# Single-residue edits to a minibinder against a bacterial relaxase

The binder covered a mostly helical surface of a bacterial relaxase, where arginines lay among small polar residues, an exposed leucine and a loop bearing a tyrosine. All structures and binding effects described here were computed, and none was tested experimentally.

Target sequence: MTYNLIERIENLRKNDKNKSCAAVVRYLRNEKHIKVNTSEFSLFARGTYDPPKSELVLSEADKLVTRWEHEAKYDTERNGSVTA

Starting binder, 64 residues: MSKNKKVSKKKVEKILEHFTEVNKKLLEEMKESDGKDAEEAKKDLIESTKSHKKILKELLKELQ

This is the structural model for those sequences.
Amino acid sequence: MTYNLIERIENLRKNDKNKSCAAVVRYLRNEKHIKVNTSEFSLFARGTYDPPKSELVLSEADKLVTRWEHEAKYDTERNGSVTA
Amino acid sequence: MSKNKKVSKKKVEKILEHFTEVNKKLLEEMKESDGKDAEEAKKDLIESTKSHKKILKELLKELQ
């Protein structure tokens, strides 16, 4: 579900300011070795500029954001299930 | 049904607005960050500026 990544990242940022489009891009560059910058990612995610490399970028970003969403859900359940 | 692969003026305007939004967000991140995080935000801004030039060049090739 790559076409709403901006909204998903913005929702994550409400509870963790380190979760941003720039953070996604830094992960892609540093961990996945994908050459991309924040301007390109933003345009790819908005659907206004879609060169061939956009598919890989959006696919990997979706995996990361999905992981972040699962981590946030797990932390909430863990805090509610285990003593503070 | 047009045979031209052209980019409209409206699409170019939308993309330029997105460039402005990206730059604004990167500047805010740089101001809110310290040390290495601020350096990463600075690198992102530099790369974003290079990308804006490249994308604009591509759009001009297809503008009719």
């Amino acid at each position: 579900m790559t076409y709403n990544l901006i909204e998903r990242i913005e929702n994550l940022r409400k509870n963790d300011k380190n979760k941003s489009c720039a953070a996604v891009v830094r992960y892609l560059r540093n961990e996945k070795h994908i050459k991309v910058n924040t301007s390109e990612f933003s345009l790819f995610a908005r659907g206004t500029y879609d060169p061939p490399k956009s598919e890989l970028v959006l696919s990997e970003a979706d995996k990361l954001v999905t992981r972040w969403e699962h981590e946030a859900k797990y932390d909430t359940e863990r805090n509610g299930s285990v003593t503070a | 049904m047009s045979k031209n692969k052209k980019v409209s003026k409206k699409k170019v305007e939308k993309i330029l607005e997105h460039f402005t939004e990206v730059n604004k967000k990167l500047l805010e991140e740089m101001k809110e960050s310290d040390g290495k995080d601020a350096e990463e935000a600075k690198k992102d801004l530099i790369e974003s500026t290079k990308s804006h030039k490249k994308i604009l060049k591509e759009l001009l090739k297809e503008l009719q």

Each round made one edit to the current lead, the best binder up to that point.

Round 1. The edit p.Asp44Glu lengthened an acid in helix 2 of the starting binder, which had no reliable placement and hence no assignable contacts. Engagement with the target was predicted to be unchanged, and the edit was not kept. The variant could not be placed reliably either.

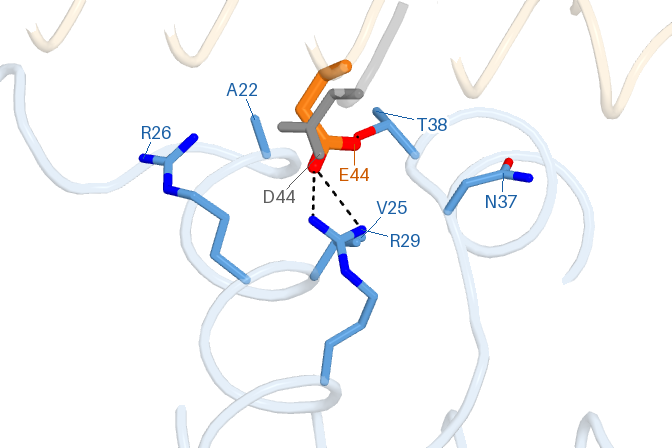
The p.Asp44Glu site, with the old side chain in gray, the new one in orange, and target residues including Arg29, Asn37 and Thr38 in blue. Dashes in these pictures mark polar contacts in a single prediction; the text counts only contacts that most of the models share.

Round 2. The edit p.Glu58Phe put an aromatic ring in place of a helix 2 acid with no known partners. Binding was presumably maintained at the starting level, and Glu58 stayed. The binder's position remained too uncertain to interpret.

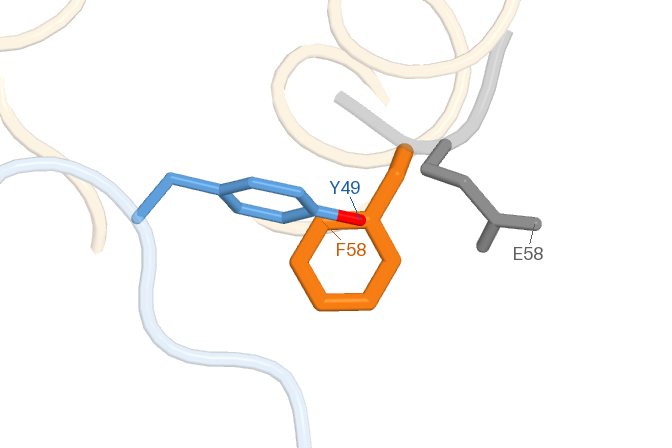
The p.Glu58Phe site with target Tyr49.

Round 3. The edit p.Glu21Asp shortened a helix 1 acid whose contacts were likewise undefined. The resulting sequence was predicted to bind about as tightly as before and was set aside. Asp21 formed a salt bridge with target Arg46, which apparently brought no net benefit.

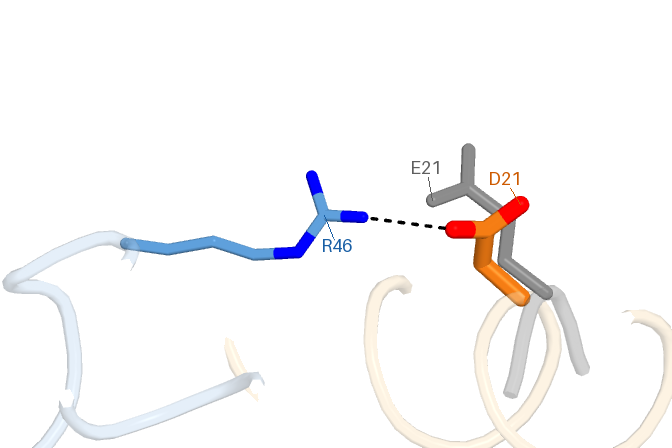
The p.Glu21Asp site with target Arg46.

Round 4. The edit p.Glu29Asp shortened another helix 1 acid without assigned partners. The variant was expected to bind on par with the current lead and was not retained. No dependable binding geometry emerged.

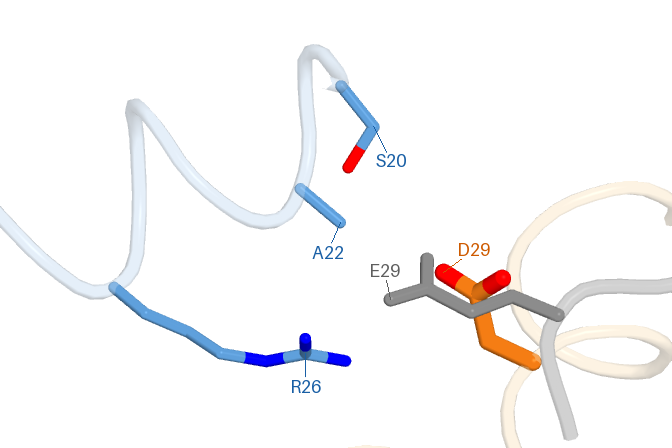
The p.Glu29Asp site with target Ser20, Ala22 and Arg26.

Round 5. The edit p.His18Tyr replaced a helix 1 histidine whose contacts were unresolved. The modelled association improved greatly, and the variant became the current lead. The binder now had a defined position, with Tyr18 resting against target Leu43 and Arg46. The larger ring probably helped seat helix 1 by engaging both side chains.

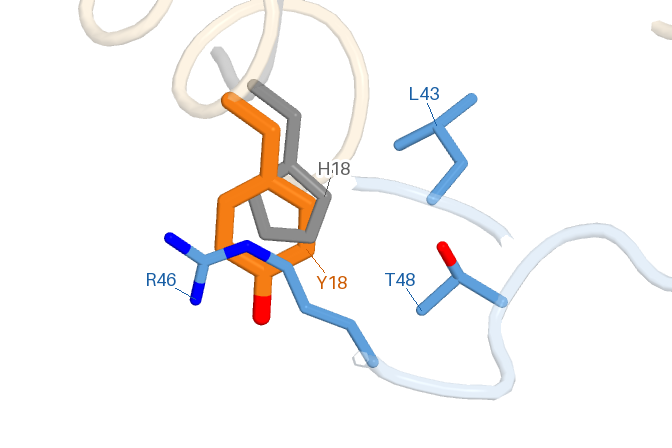
The p.His18Tyr site with target Leu43, Arg46 and Thr48.

Round 6. The edit p.Leu26Phe enlarged a helix 1 residue that lay against target Thr38. Engagement was predicted to be severely impaired, and the edit was dropped. The binder lost its defined placement, perhaps because a rigid ring fitted poorly in the space that leucine had filled.

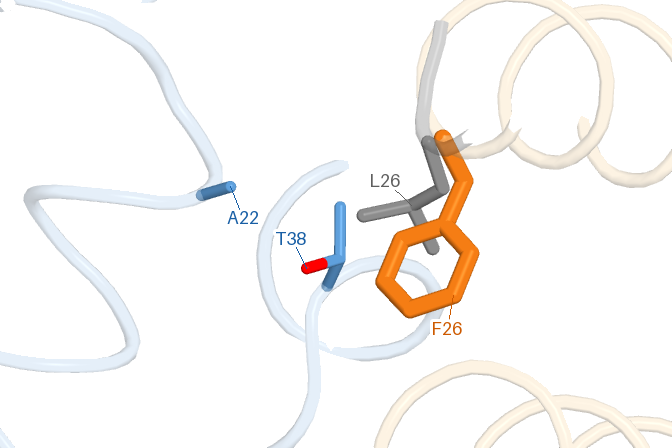
The p.Leu26Phe site with target Ala22 and Thr38.

Round 7. The edit p.Glu47Phe replaced a helix 2 residue that made a salt bridge with target Arg29 and a backbone hydrogen bond to target Asn37. Predicted binding was greatly reduced, so Glu47 stayed. Phe47 leaned against target Asn37, while binder Asp44 paired with target Arg29 and gave up its hydrogen bonds and packing with target Thr38. This rearrangement may have cost more than the ring supplied.

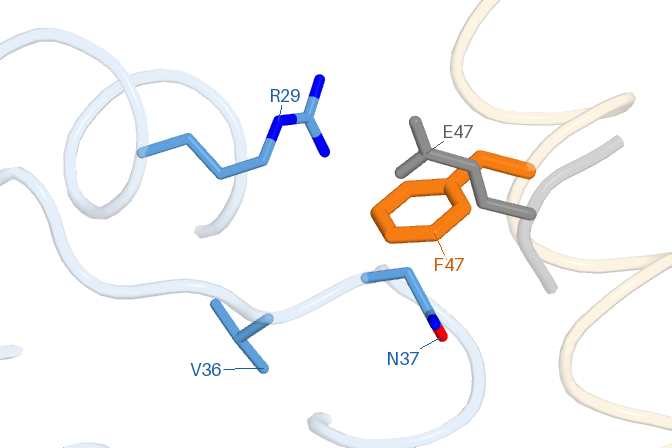
The p.Glu47Phe site with target Arg29, Val36 and Asn37.

Round 8. The edit p.Leu59Phe enlarged a helix 2 residue that had no persistent target contact. This sequence was predicted to bind more tightly and became the current lead. Phe59 reached target Tyr49, and the aromatic packing apparently outweighed three losses: binder Ile15, Glu47 and Ser48 gave up contacts with target Thr48, Arg29 and Ser39, respectively.

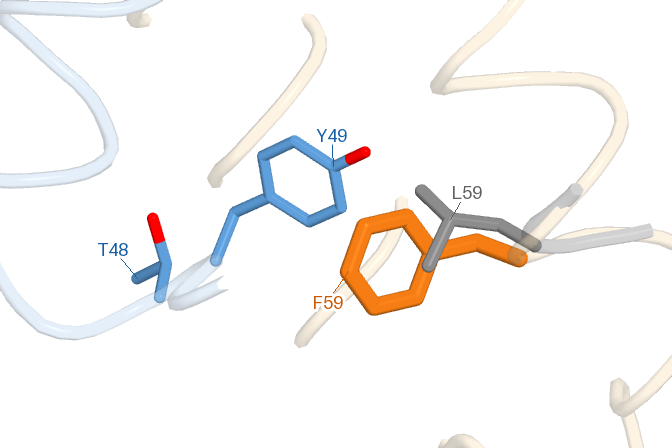
The p.Leu59Phe site with target Thr48 and Tyr49.

Round 9. The edit p.Lys43Arg exchanged a basic helix 2 residue that only grazed target Arg29. The variant was expected to match the current lead in binding and was not adopted. Arg43 placed its positive charge near target Arg29, so it probably offered no more attraction than lysine had.

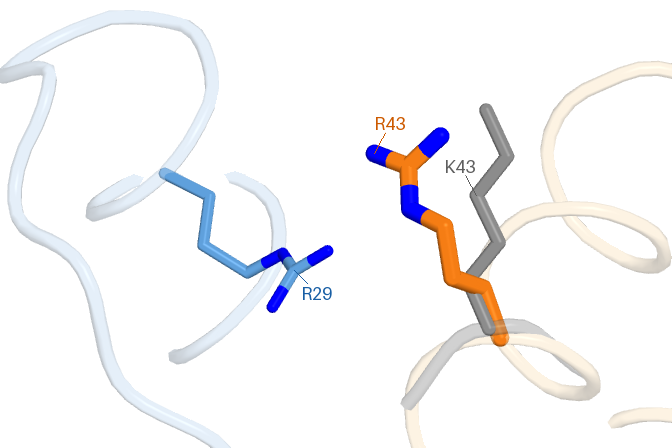
The p.Lys43Arg site with target Arg29.

Round 10. The edit p.Phe19Tyr added a hydroxyl to a helix 1 ring nestled against target Leu43. The modelled association deteriorated sharply, and Phe19 was retained. Tyr19 held no lasting target contact, binder Asp37 lost its packing with target Arg26, and binder Glu58 lost its hydrogen bond to target Tyr49. Binder Ile15 and Glu47 recovered their earlier contacts, but these did not compensate. The hydroxyl was plausibly hard to accommodate in a nonpolar setting.

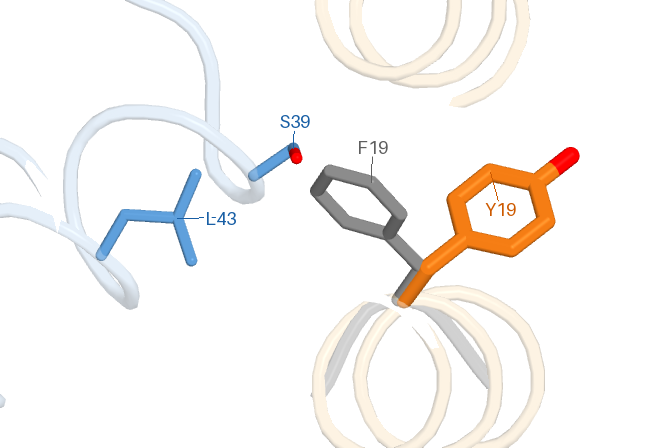
The p.Phe19Tyr site with target Ser39 and Leu43.

Round 11. The edit p.Ser51Asp introduced a charge where a helix 2 serine hydrogen-bonded to target Asn37. Engagement was expected to suffer heavily, and the edit was discarded. No reliable complex was obtained. Added bulk or repulsion from nearby target Glu40 may have been responsible.

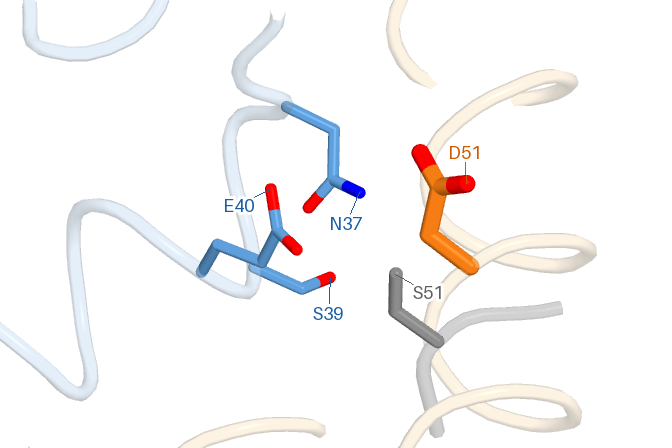
The p.Ser51Asp site with target Asn37, Ser39 and Glu40.

Round 12. The edit p.Asp37Gln neutralized a helix 2 acid that lay against target Arg26 and formed a salt bridge with it. Computed binding was much reduced, and Asp37 stayed. The variant had no trustworthy placement, suggesting that the charge pair helped hold this end of the helix.

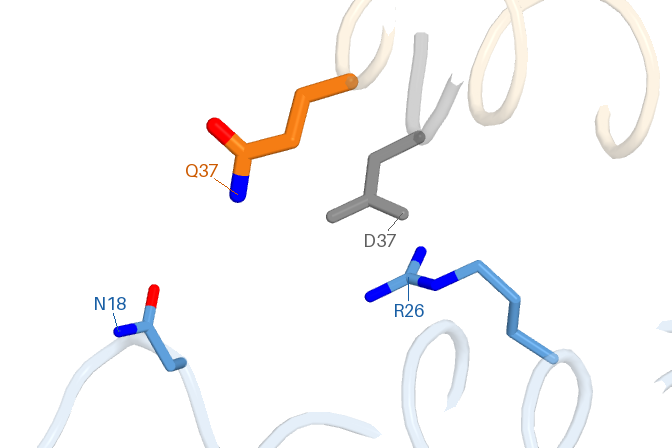
The p.Asp37Gln site with target Asn18 and Arg26.

Round 13. The edit p.Asp44Glu recurred, now with Asp44 fitted against target Asn37 and Thr38 and hydrogen-bonded to the latter's side chain and backbone. The sequence was predicted to bind far more loosely and was rejected. Its position became uncertain. Since charge was conserved, the extra methylene probably disrupted closely spaced hydrogen bonds, whereas in round 1 there had been no defined interface to lose.

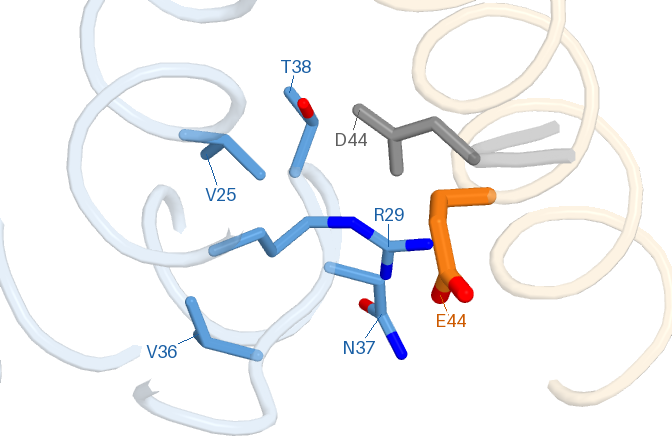
The p.Asp44Glu variant laid onto the earlier design's pose, with target residues including Arg29, Asn37 and Thr38.

Round 14. The edit p.His52Gln replaced a helix 2 histidine that hydrogen-bonded to target Ser39. The variant showed stronger predicted binding than the current lead and succeeded it. Gln52 kept the bond, and binder Ser48 gained one to the same serine. The flexible amide may have let both residues approach it together.

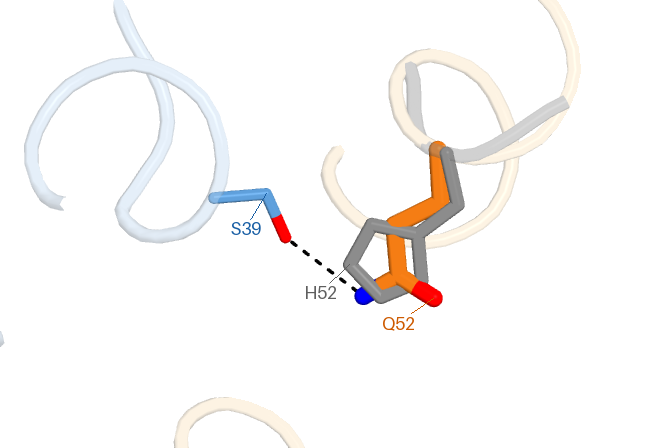
The p.His52Gln site with target Ser39.

Round 15. The edit p.Tyr18Asp substituted a short acid for the helix 1 ring lying across target Leu43 and Arg46. The modelled association seemed to hold, and the current lead stood. Asp18 still touched target Leu43, formed a salt bridge with target Arg46 and hydrogen-bonded to target Ser42, while binder Phe19 and Ser48 each lost a contact with target Ser39. The new polar interactions likely offset these losses and that of the ring.

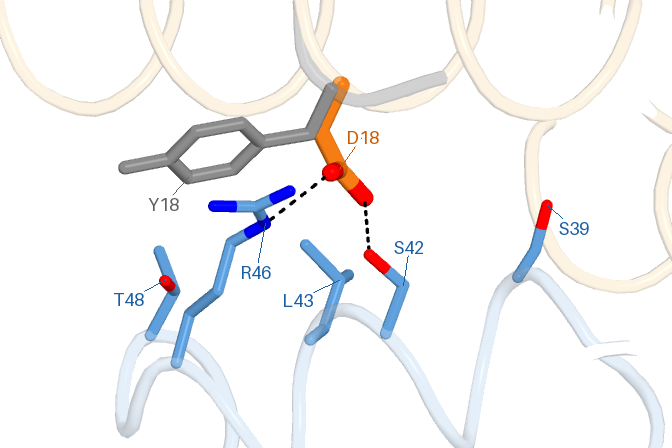
The p.Tyr18Asp site with target residues including Ser42, Leu43 and Arg46.

Round 16. The edit p.Leu26Phe was repeated in helix 1, where leucine still abutted target Thr38. Engagement was predicted to be impaired, though less than in round 6, and Leu26 stayed. Phe26 kept that contact and binder Tyr18 reached target Thr48, but binder Glu29 left target Ala22 and binder Asp37 separated from target Arg26. Again, the ring's bulk seemed to disturb the surrounding fit.

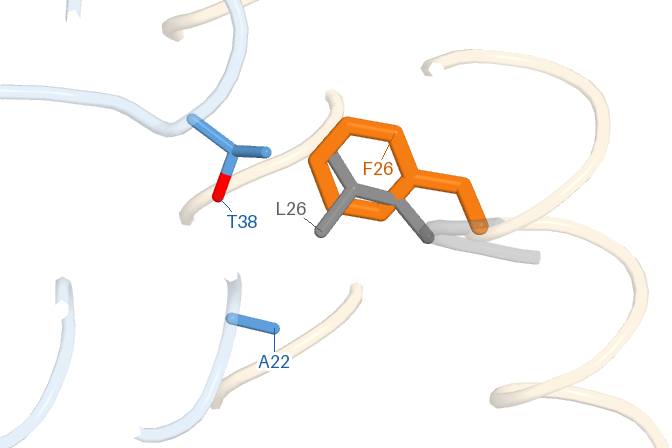
The p.Leu26Phe site with target Ala22 and Thr38.

Round 17. The edit p.Glu29Asp recurred in helix 1, where Glu29 now formed salt bridges with target Arg13 and Arg26, hydrogen-bonded to target Ser20 and touched target Ala22. Binding was predicted to be maintained, and the edit was not carried forward. Asp29 kept only the bridge to target Arg26, and binder Asp37 lost its hold on that arginine. The contacts did not explain why these losses were tolerated.

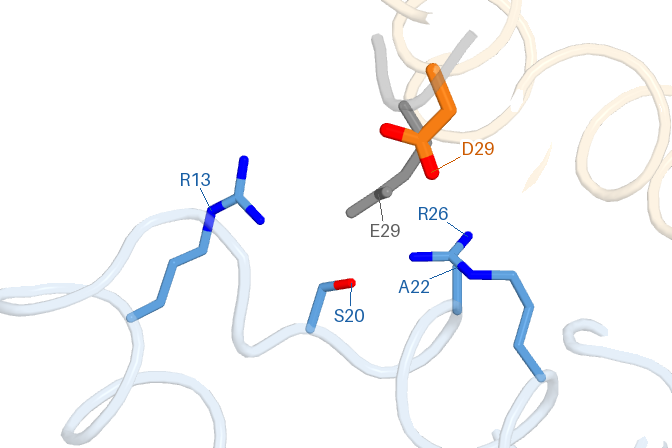
The p.Glu29Asp site with target Arg13, Ser20, Ala22 and Arg26.

The best design overall was p.His18Tyr + p.His52Gln + p.Leu59Phe, which had a confidently modelled interface and far better predicted binding than the start.

Final sequence: MSKNKKVSKKKVEKILEYFTEVNKKLLEEMKESDGKDAEEAKKDLIESTKSQKKILKEFLKELQ

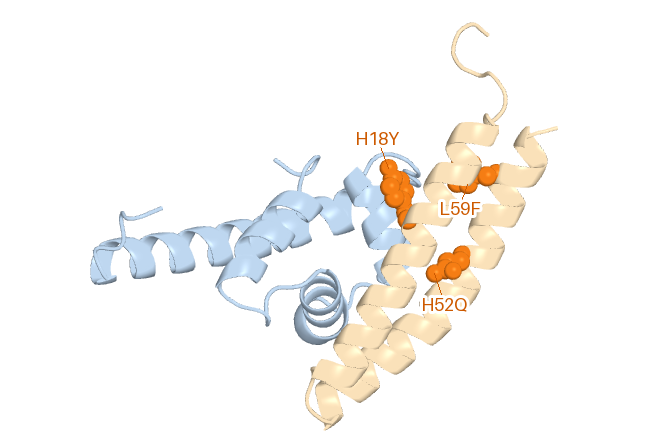
The whole final complex, with the target in pale blue, the binder in pale orange and side chains that differ from the start as orange spheres.

Taken together, the predictions favored a binder that met three parts of the target with different chemistry. Around target Leu43 and Tyr49, they favored nonpolar packing by binder Phe19 and Phe59, alongside the unedited Ile15 and Ile55. Binder position 18 did best with a side chain that engaged target Leu43 and Arg46, and tyrosine and aspartate served about equally. Along target Asn37 to Ser39, they favored closely fitted hydrogen-bonding groups, namely binder Asp44, Ser51 and Gln52, accompanied by Ser48 and flanked by the aliphatic Leu26. Opposite target Arg13, Arg26 and Arg29, they favored acids, particularly binder Asp37 and Glu47, while binder position 29 accepted either acid.

The predictions disfavored, in the binder, a hydroxyl on the ring at position 19, phenylalanine at 26 or 47, a neutral amide at 37, a longer acid at 44 and an acid at 51.